# Editing a minibinder against an SCP2 domain

The binder covers a patch of β-strands and neighboring loops on an SCP2 domain-containing protein from Obtectomera. The strands offer a mix of greasy and small polar side chains, and an acidic loop runs alongside them. The binder is a helical protein of 93 residues.

Target sequence: MGASQSEPVNISKAELVKRIKRRLSSVDVQKAKEVGGIFAFHVIKGTSVYSWTLDLNAVTVYEGEPEDEPDTVFTLTEHYFKQLVQGKEDPRSIMQAGRCSVTGDIMRAMKLEPYIRLD

Starting binder: SLEEEVEELAKELEKKIEKVKKKNPEAAKEIKKELDEIKEAVKKDETFRKDPKEVKKAAKEGKLDMNAAGRVFGKFGAIHRMLKKLLRRAEAQ

Structure prediction before any mutation:
């Protein structure tokens, strides 16, 4: 009985970061660095907002705000953030639907999908 | 939360400035001046008081404007970075 596997992914905050880090260990580091940039995510969960940073210069992800000014800032609900990392949505699609605010380097942001998906 | 992190950074920085005063009063004075400037800028900007309540209310009602949310929390992110840099400077004393 594998009924539990048909549910949407219910991943804790810390486990999500861990899984994205594992995904990043399997990417082409040189190609990731060619995209480059620091991407901050402001994720709305209920009445709280928390931050995640994807650093494609160092090819890493972590909880919190970047110490340097990010190249791009995404603001979205946790629902859409989870869909983005699960590959059920892409940055262009959620931005066009008004589900995500993107400020800064939007062109670079359109290249980041391979580096945040859990697949 | 990001707002709580900003508040905690400011409190931590106040405590660190007091320690710096004992070793390097001129550095403490400069860092305190910059912290006060940040506090004054935050005090004058309605985004930090009024708009976060409006964004959270809209989220509860299912009416969230993501561009407005981006403006509000983008400003909190910028303040977080400014405070973190000041804290690092105080720690380097």
């Amino acid at each position: 009985m594998g009924a539990s596997q048909s549910e949407p992914v219910n991943i804790s905050k810390a486990e999500l970061v861990k899984r994205i880090k594992r995904r990043l260990s399997s990417v082409d580091v040189q190609k990731a660095k060619e995209v480059g940039g620091i991407f901050a995510f402001h994720v709305i969960k209920g009445t709280s907002v928390y931050s995640w940073t994807l650093d494609l210069n160092a090819v890493t992800v972590y909880e919190g705000e970047p110490e340097d000014e990010p190249d791009t800032v995404f603001t979205l609900t946790e629902h859409y953030f989870k869909q983005l990392v699960q590959g059920k949505e892409d940055p262009r699609s959620i931005m066009q639907a008004g589900r995500c605010s993107v400020t800064g380097d939007i062109m670079r942001a359109m290249k980041l999908e391979p580096y945040i998906r859990l697949d | 939360s990001l707002e709580e992190e900003v508040e905690e950074l400011a409190k931590e920085l106040e405590k660190k400035i007091e320690k710096v005063k004992k070793k390097n009063p001129e550095a403490a004075k400069e860092i305190k001046k910059e912290l006060d400037e940040i506090k004054e800028a935050v005090k004058k900007d309605e985004t930090f008081r009024k708009d976060p309540k409006e964004v959270k209310k809209a989220a509860k009602e299912g009416k969230l404007d993501m561009n407005a949310a981006g403006r509000v929390f983008g400003k909190f992110g910028a303040i977080h970075r400014m405070l973190k840099k000041l804290l690092r400077r105080a720690e380097a004393q």

Every structure and outcome here is a computational prediction, not a laboratory measurement. Each variant is built on the baseline, the best design so far, and compared with it. Edits always name binder residues.

## H80Q

Q: H80, in the binder's fourth helix, rests against target E65 in the acidic loop. How does glutamine compare?

A: H80Q is expected to reduce affinity. Q80 still touches E65 and the binder's N-terminus gains contacts, but binder K84 leaves target E67. Histidine's ring may fit this spot better.

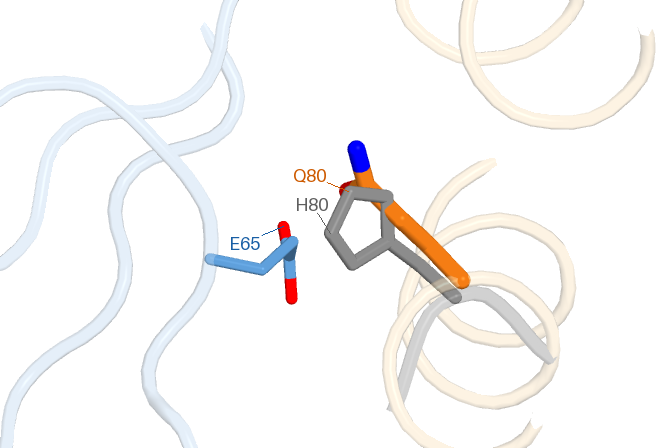
H80Q beside target E65, with the old side chain gray, the new one orange and target residues blue. Here and below, any dashes link polar atoms that lie close in one sampled model; the text follows the consensus of the predictions, so the two can differ.

## F73Y

Q: F73, in the same helix, lies on target strand residues H42 and V49. What does adding a hydroxyl do?

A: It is expected to enhance affinity, and F73Y enters the baseline. Y73 keeps both partners, while binder L64 gains target I44. No new hydrogen bond appears, so a subtle improvement in seating is one possible explanation.

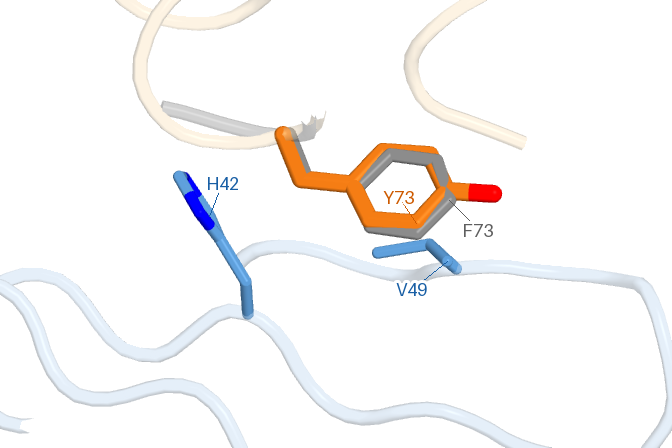
F73Y with target H42 and V49.

## S1D, E46K, P52F and A59M

Q: N-terminal S1 grazes target S48, V49 and Y50. In helix 3, A59 skims target G46, while E46 and P52 have no lasting target contact. What happens when all four change?

A: This variant is a better predicted binder, and all four edits carry forward. D1 hydrogen-bonds to target S48, and M59 reaches target I44 and T47. Binder K56 gains a hydrogen bond to T47's backbone, and R81 meets target D68. K46 and F52 stay off the interface. Methionine plausibly covers surface that alanine cannot reach, but no edit is isolated.

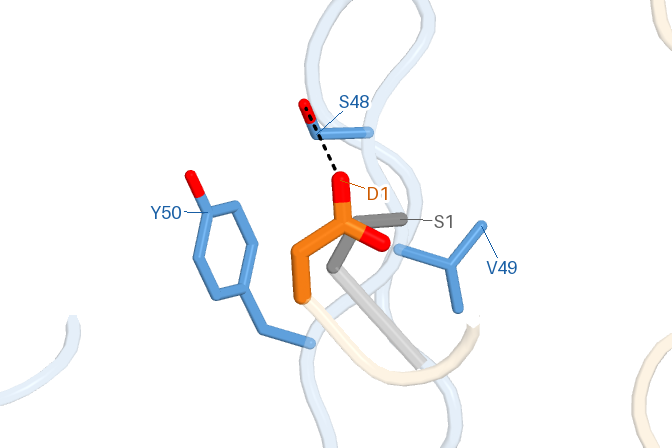
S1D with target S48, V49 and Y50.

## R88N

Q: R88, near the end of helix 4, forms a salt bridge with target E67. Does swapping in neutral asparagine matter?

A: Predicted affinity is about the same, and the baseline stays. N88 only brushes E67, which binder K84 also releases. The bridge may be worth little because water competes for both charges.

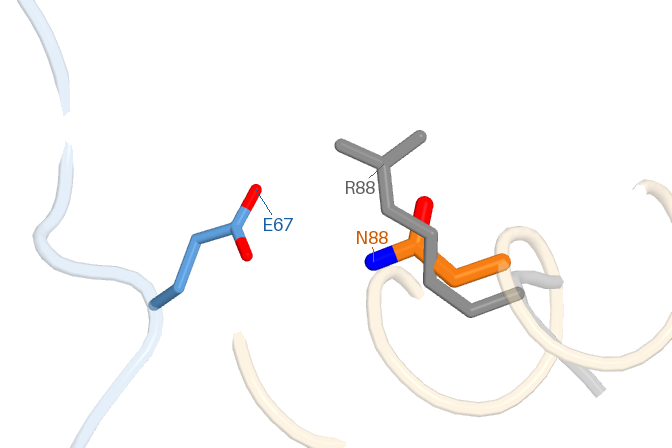
R88N with target E67.

## L2Y, K60L, K84M and R88L

Q: L2, in helix 1, touches target H42 and E65 and shares a backbone hydrogen bond with target V49. K60 skims target T47, while K84 and R88 meet target E67. How do less polar replacements for the charged residues fare alongside tyrosine?

A: Together they are expected to hurt. Y2 hydrogen-bonds to E65 but gives up H42 and V49. L60 settles against T47, while M84 and L88 largely abandon E67. Since R88N tolerates losing those E67 contacts, the disturbed N-terminus is a likelier cause.

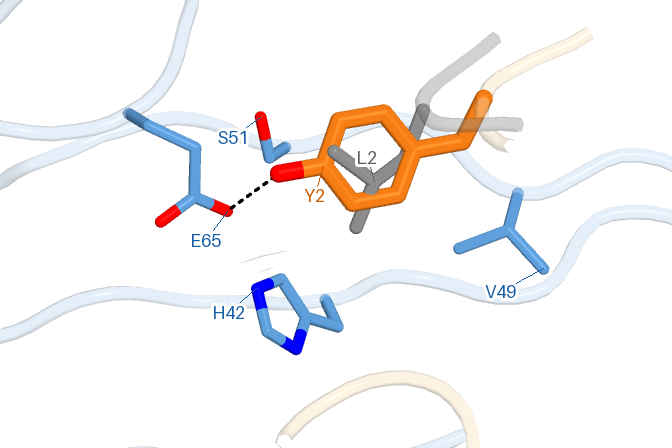
L2Y with target H42, V49, S51 and E65.

## D1Q

Q: D1 hydrogen-bonds to target S48. What about a longer, uncharged glutamine?

A: Little change in affinity is expected, so D1 stays. Q1 touches target S48 and Y50 and hydrogen-bonds to Y50 instead, apparently an even trade.

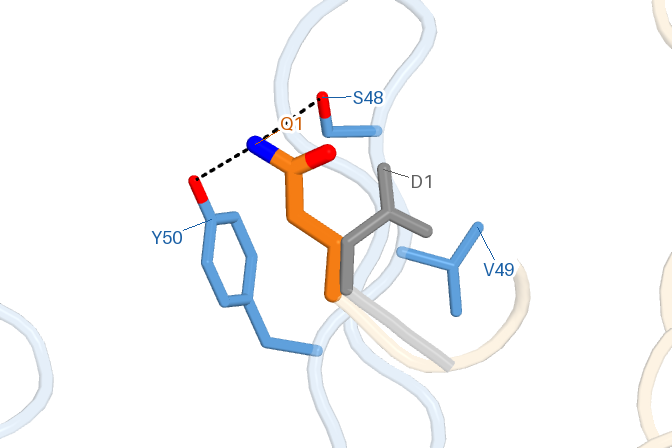
D1Q with target S48, V49 and Y50.

## L2H, R81K, K84N and R88K

Q: L2 sits against target H42 and E65. R81 forms a salt bridge with E65 and lies along target E67 through P70, while K84 and R88 meet E67. What comes of these polar replacements?

A: The variant is a much poorer predicted binder. H2 hydrogen-bonds to E65 but loses H42. K88 retains the E67 bridge as N84 pulls away, and K81 holds only a bridge to target E69. Lysine keeps the charge but lacks arginine's broad, flat tip, which may account for part of the loss.

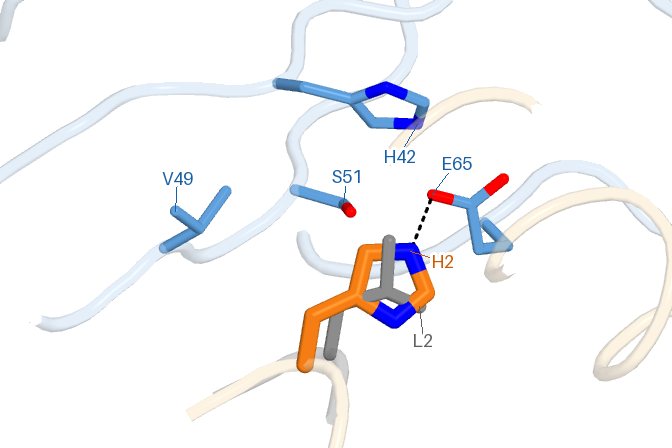
L2H with target H42, V49, S51 and E65.

## M66P, A69Y, R81P and R88E

Q: In helix 4, M66 nestles among target I44, T75, L76, R99 and C100, and A69 grazes I44 and T75. R81 and R88 pair with the acidic loop. How does this set of edits do?

A: It is expected to reduce affinity sharply. The binder cannot be placed reliably, so new contacts are unknown. Prolines could disrupt the helix, tyrosine could crowd the strands, and E88 could repel target E67.

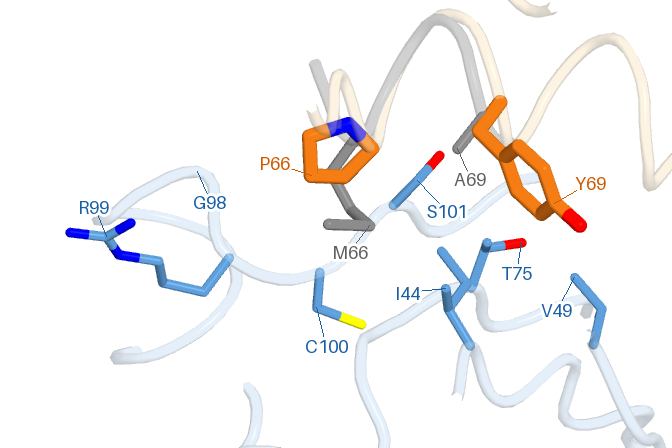
M66P and A69Y with target residues including I44, T75 and C100.

## L2S, M59I, M66I and R81Y

Q: L2 touches target H42 and E65, M59 and M66 share target I44, and R81 spans the acidic loop. What follows from serine, two isoleucines and tyrosine?

A: A large drop in affinity is predicted. S2 keeps the backbone bond to target V49 but loses H42 and E65. I59 retains its partners, I66 loses I44, and Y81 touches only target D68 and E69, with no salt bridge. Several weakened contacts probably add up.

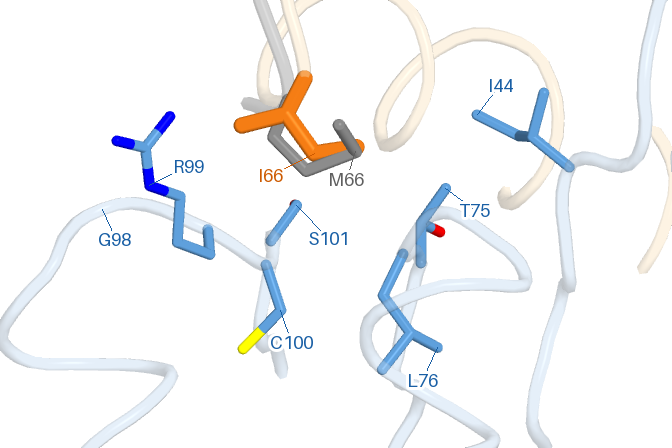
M66I with target residues including I44, T75, L76 and R99.

## N67D, A69M, G77V and H80R

Q: Along helix 4, N67 brushes target S101, A69 grazes target I44 and T75, and G77 and H80 face target E65. What do an acid and three larger side chains bring?

A: They are expected to hurt badly. M69 gains I44 and V77 gains E65, while D67 and R80 make only glancing contact. Binder D1 and L2 lose their hydrogen bonds to the target, suggesting that added bulk shifts the binder.

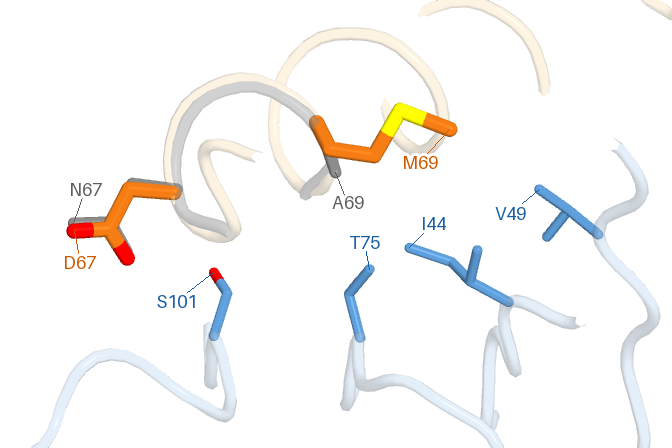
A69M and N67D with target I44, V49, T75 and S101.

## L64M, M66R, Y73K and R88H

Q: Loop residue L64 and nearby M66 touch target I44, Y73 covers target H42 and V49, and R88 pairs with target E67. How does the interface respond to these edits?

A: Predicted binding is far poorer, with no dependable placement of the binder. R66 and K73 put charges where nonpolar packing was, and R66 may also repel target R99.

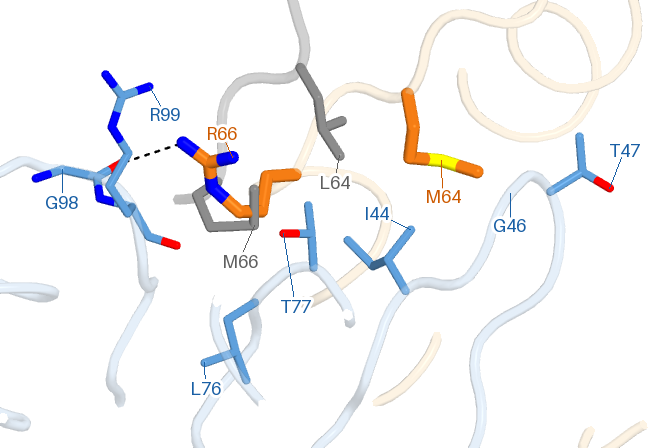
M66R and L64M with target residues including I44, L76 and R99.

## I38L, M59A, M66P and Y73R

Q: I38, in helix 2, is off the interface. M59 and M66 meet target I44, and Y73 lies on target H42 and V49. What does this combination do?

A: It is expected to reduce affinity greatly, and the binding position is uncertain. Shortening M59, introducing proline and replacing the aromatic ring probably strip away much of the strand packing.

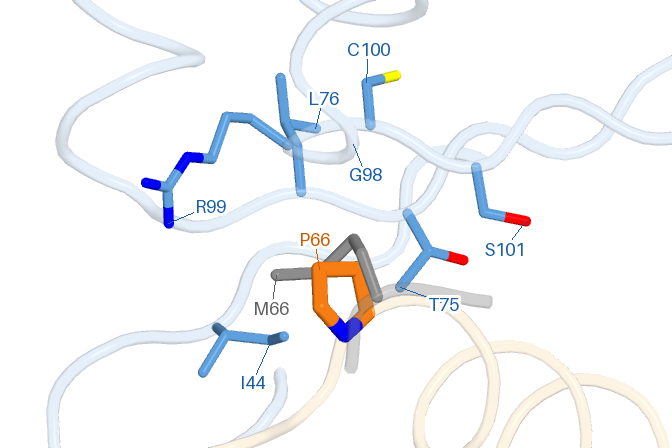
M66P with target residues including I44, T75, L76 and C100.

## M66F

Q: M66 contacts target I44, T75, L76, R99 and C100. How does a rigid ring compare with flexible methionine?

A: The two are about equal as predicted binders, and M66 stays. F66 trades T75 for target T77 and keeps the rest, suggesting that the site accepts different large, nonpolar shapes.

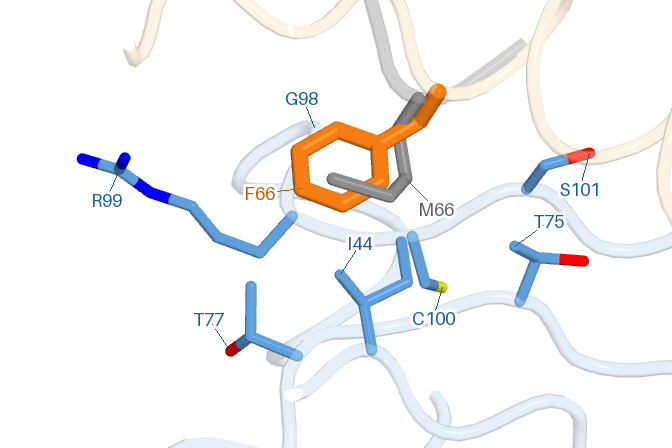
M66F with target residues including I44, T75, T77 and R99.

## L2N, K60R, A69V and R88H

Q: L2 touches target H42 and E65, K60 skims target T47, A69 grazes target I44 and T75, and R88 bridges to target E67. Where do these edits lead?

A: They give a poorer predicted binder. N2 turns to target Y50 and S51, R60 still skims T47, and H88 hydrogen-bonds to E67. V69 presses against I44 and T75, while binder M66 loses T75 and L76. Lost leucine packing or crowding by valine could be responsible.

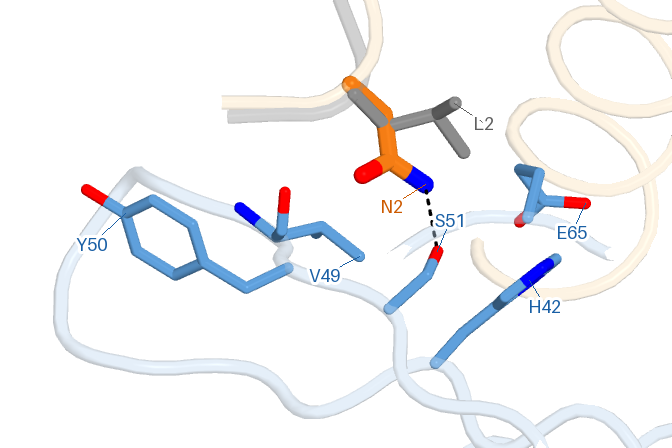
L2N with target H42, V49, Y50, S51 and E65.

## Y73Q

Q: Y73 rests on target H42 and V49. What happens with glutamine there?

A: This edit alone is expected to hurt greatly. Q73 touches the same residues, yet binder D1 and K56 lose their hydrogen bonds and M66 loses target C100. A broad aromatic ring seems to steady the wider interface.

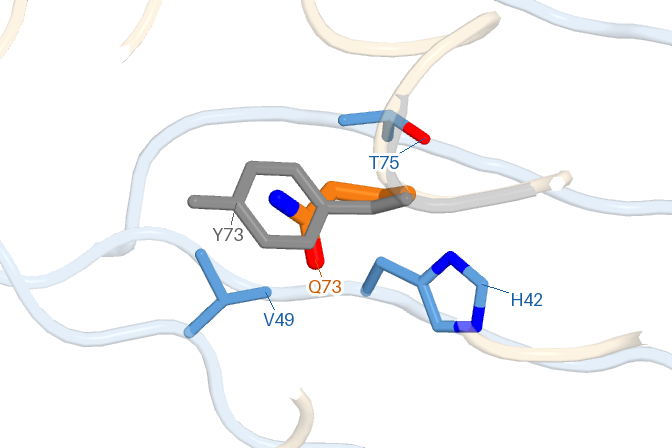
Y73Q with target H42, V49 and T75.

## D1E

Q: D1 hydrogen-bonds to target S48. Does a longer acid make a difference?

A: Predicted affinity is essentially unchanged, so the baseline holds. E1 keeps that bond and adds contact with S48 and target Y50. A mobile chain end may gain little from extra contact.

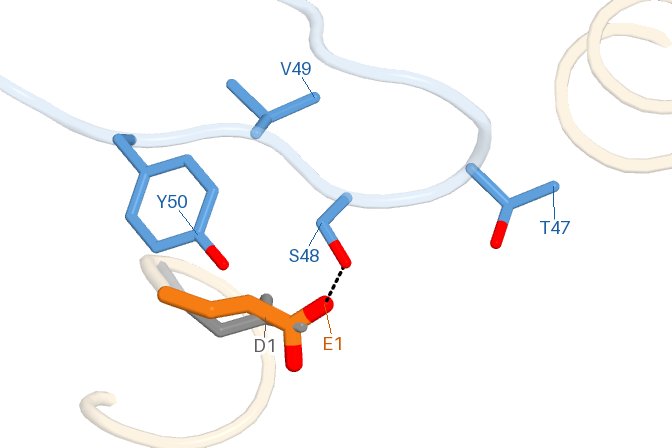
D1E with target T47, S48, V49 and Y50.

## G70N

Q: G70, in helix 4, lightly touches target T75 and S101. What does giving it a polar side chain do?

A: It is expected neither to help nor to hurt much, and G70 stays. N70 hydrogen-bonds to target T75, T103 and the S101 backbone, and binder N67 bonds to S101. These bonds may merely replace those made with water.

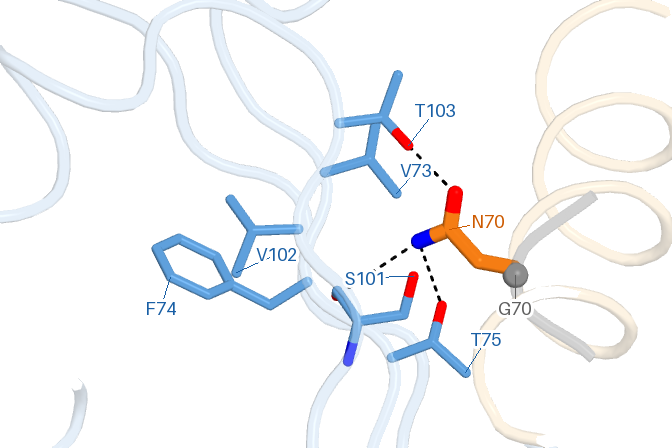
G70N with target residues including T75, S101 and T103.

## The final design

The best design carries S1D, E46K, P52F, A59M and F73Y. It is a far better predicted binder than the start, with a confidently modelled interface.

Final binder: DLEEEVEELAKELEKKIEKVKKKNPEAAKEIKKELDEIKEAVKKDKTFRKDFKEVKKAMKEGKLDMNAAGRVYGKFGAIHRMLKKLLRRAEAQ

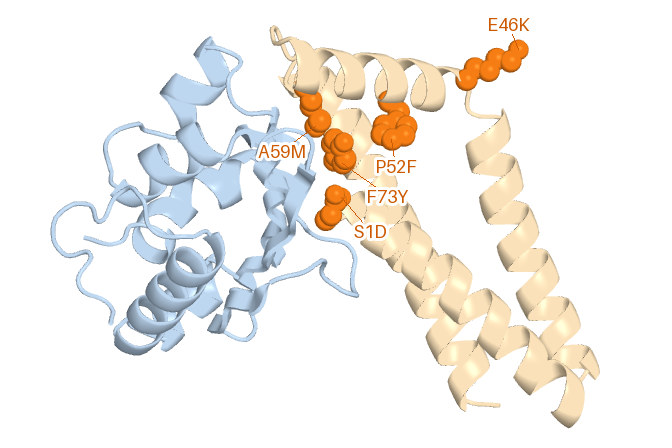
The final complex, with the target pale blue, the binder pale orange and side chains that differ from the start as orange spheres.

## What this target wants

The predictions favor an aromatic ring at binder position 73, over target H42 and V49, with tyrosine ahead of phenylalanine and glutamine far behind. They also favor nonpolar coverage around target I44, supplied by binder M59, L64 and either methionine or phenylalanine at 66.

Along the target's acidic loop, they favor binder H80 over glutamine. Binder R81 and L2 also look worth keeping, though both change only alongside other edits. Binder position 1 accepts aspartate, glutamate or glutamine, and 70 and 88 each tolerate asparagine.

On evidence from combined edits, the predictions argue against prolines in helix 4, charges at binder 66 or 73, and extra bulk at 69. More hydrogen bonds alone do not ensure higher predicted affinity.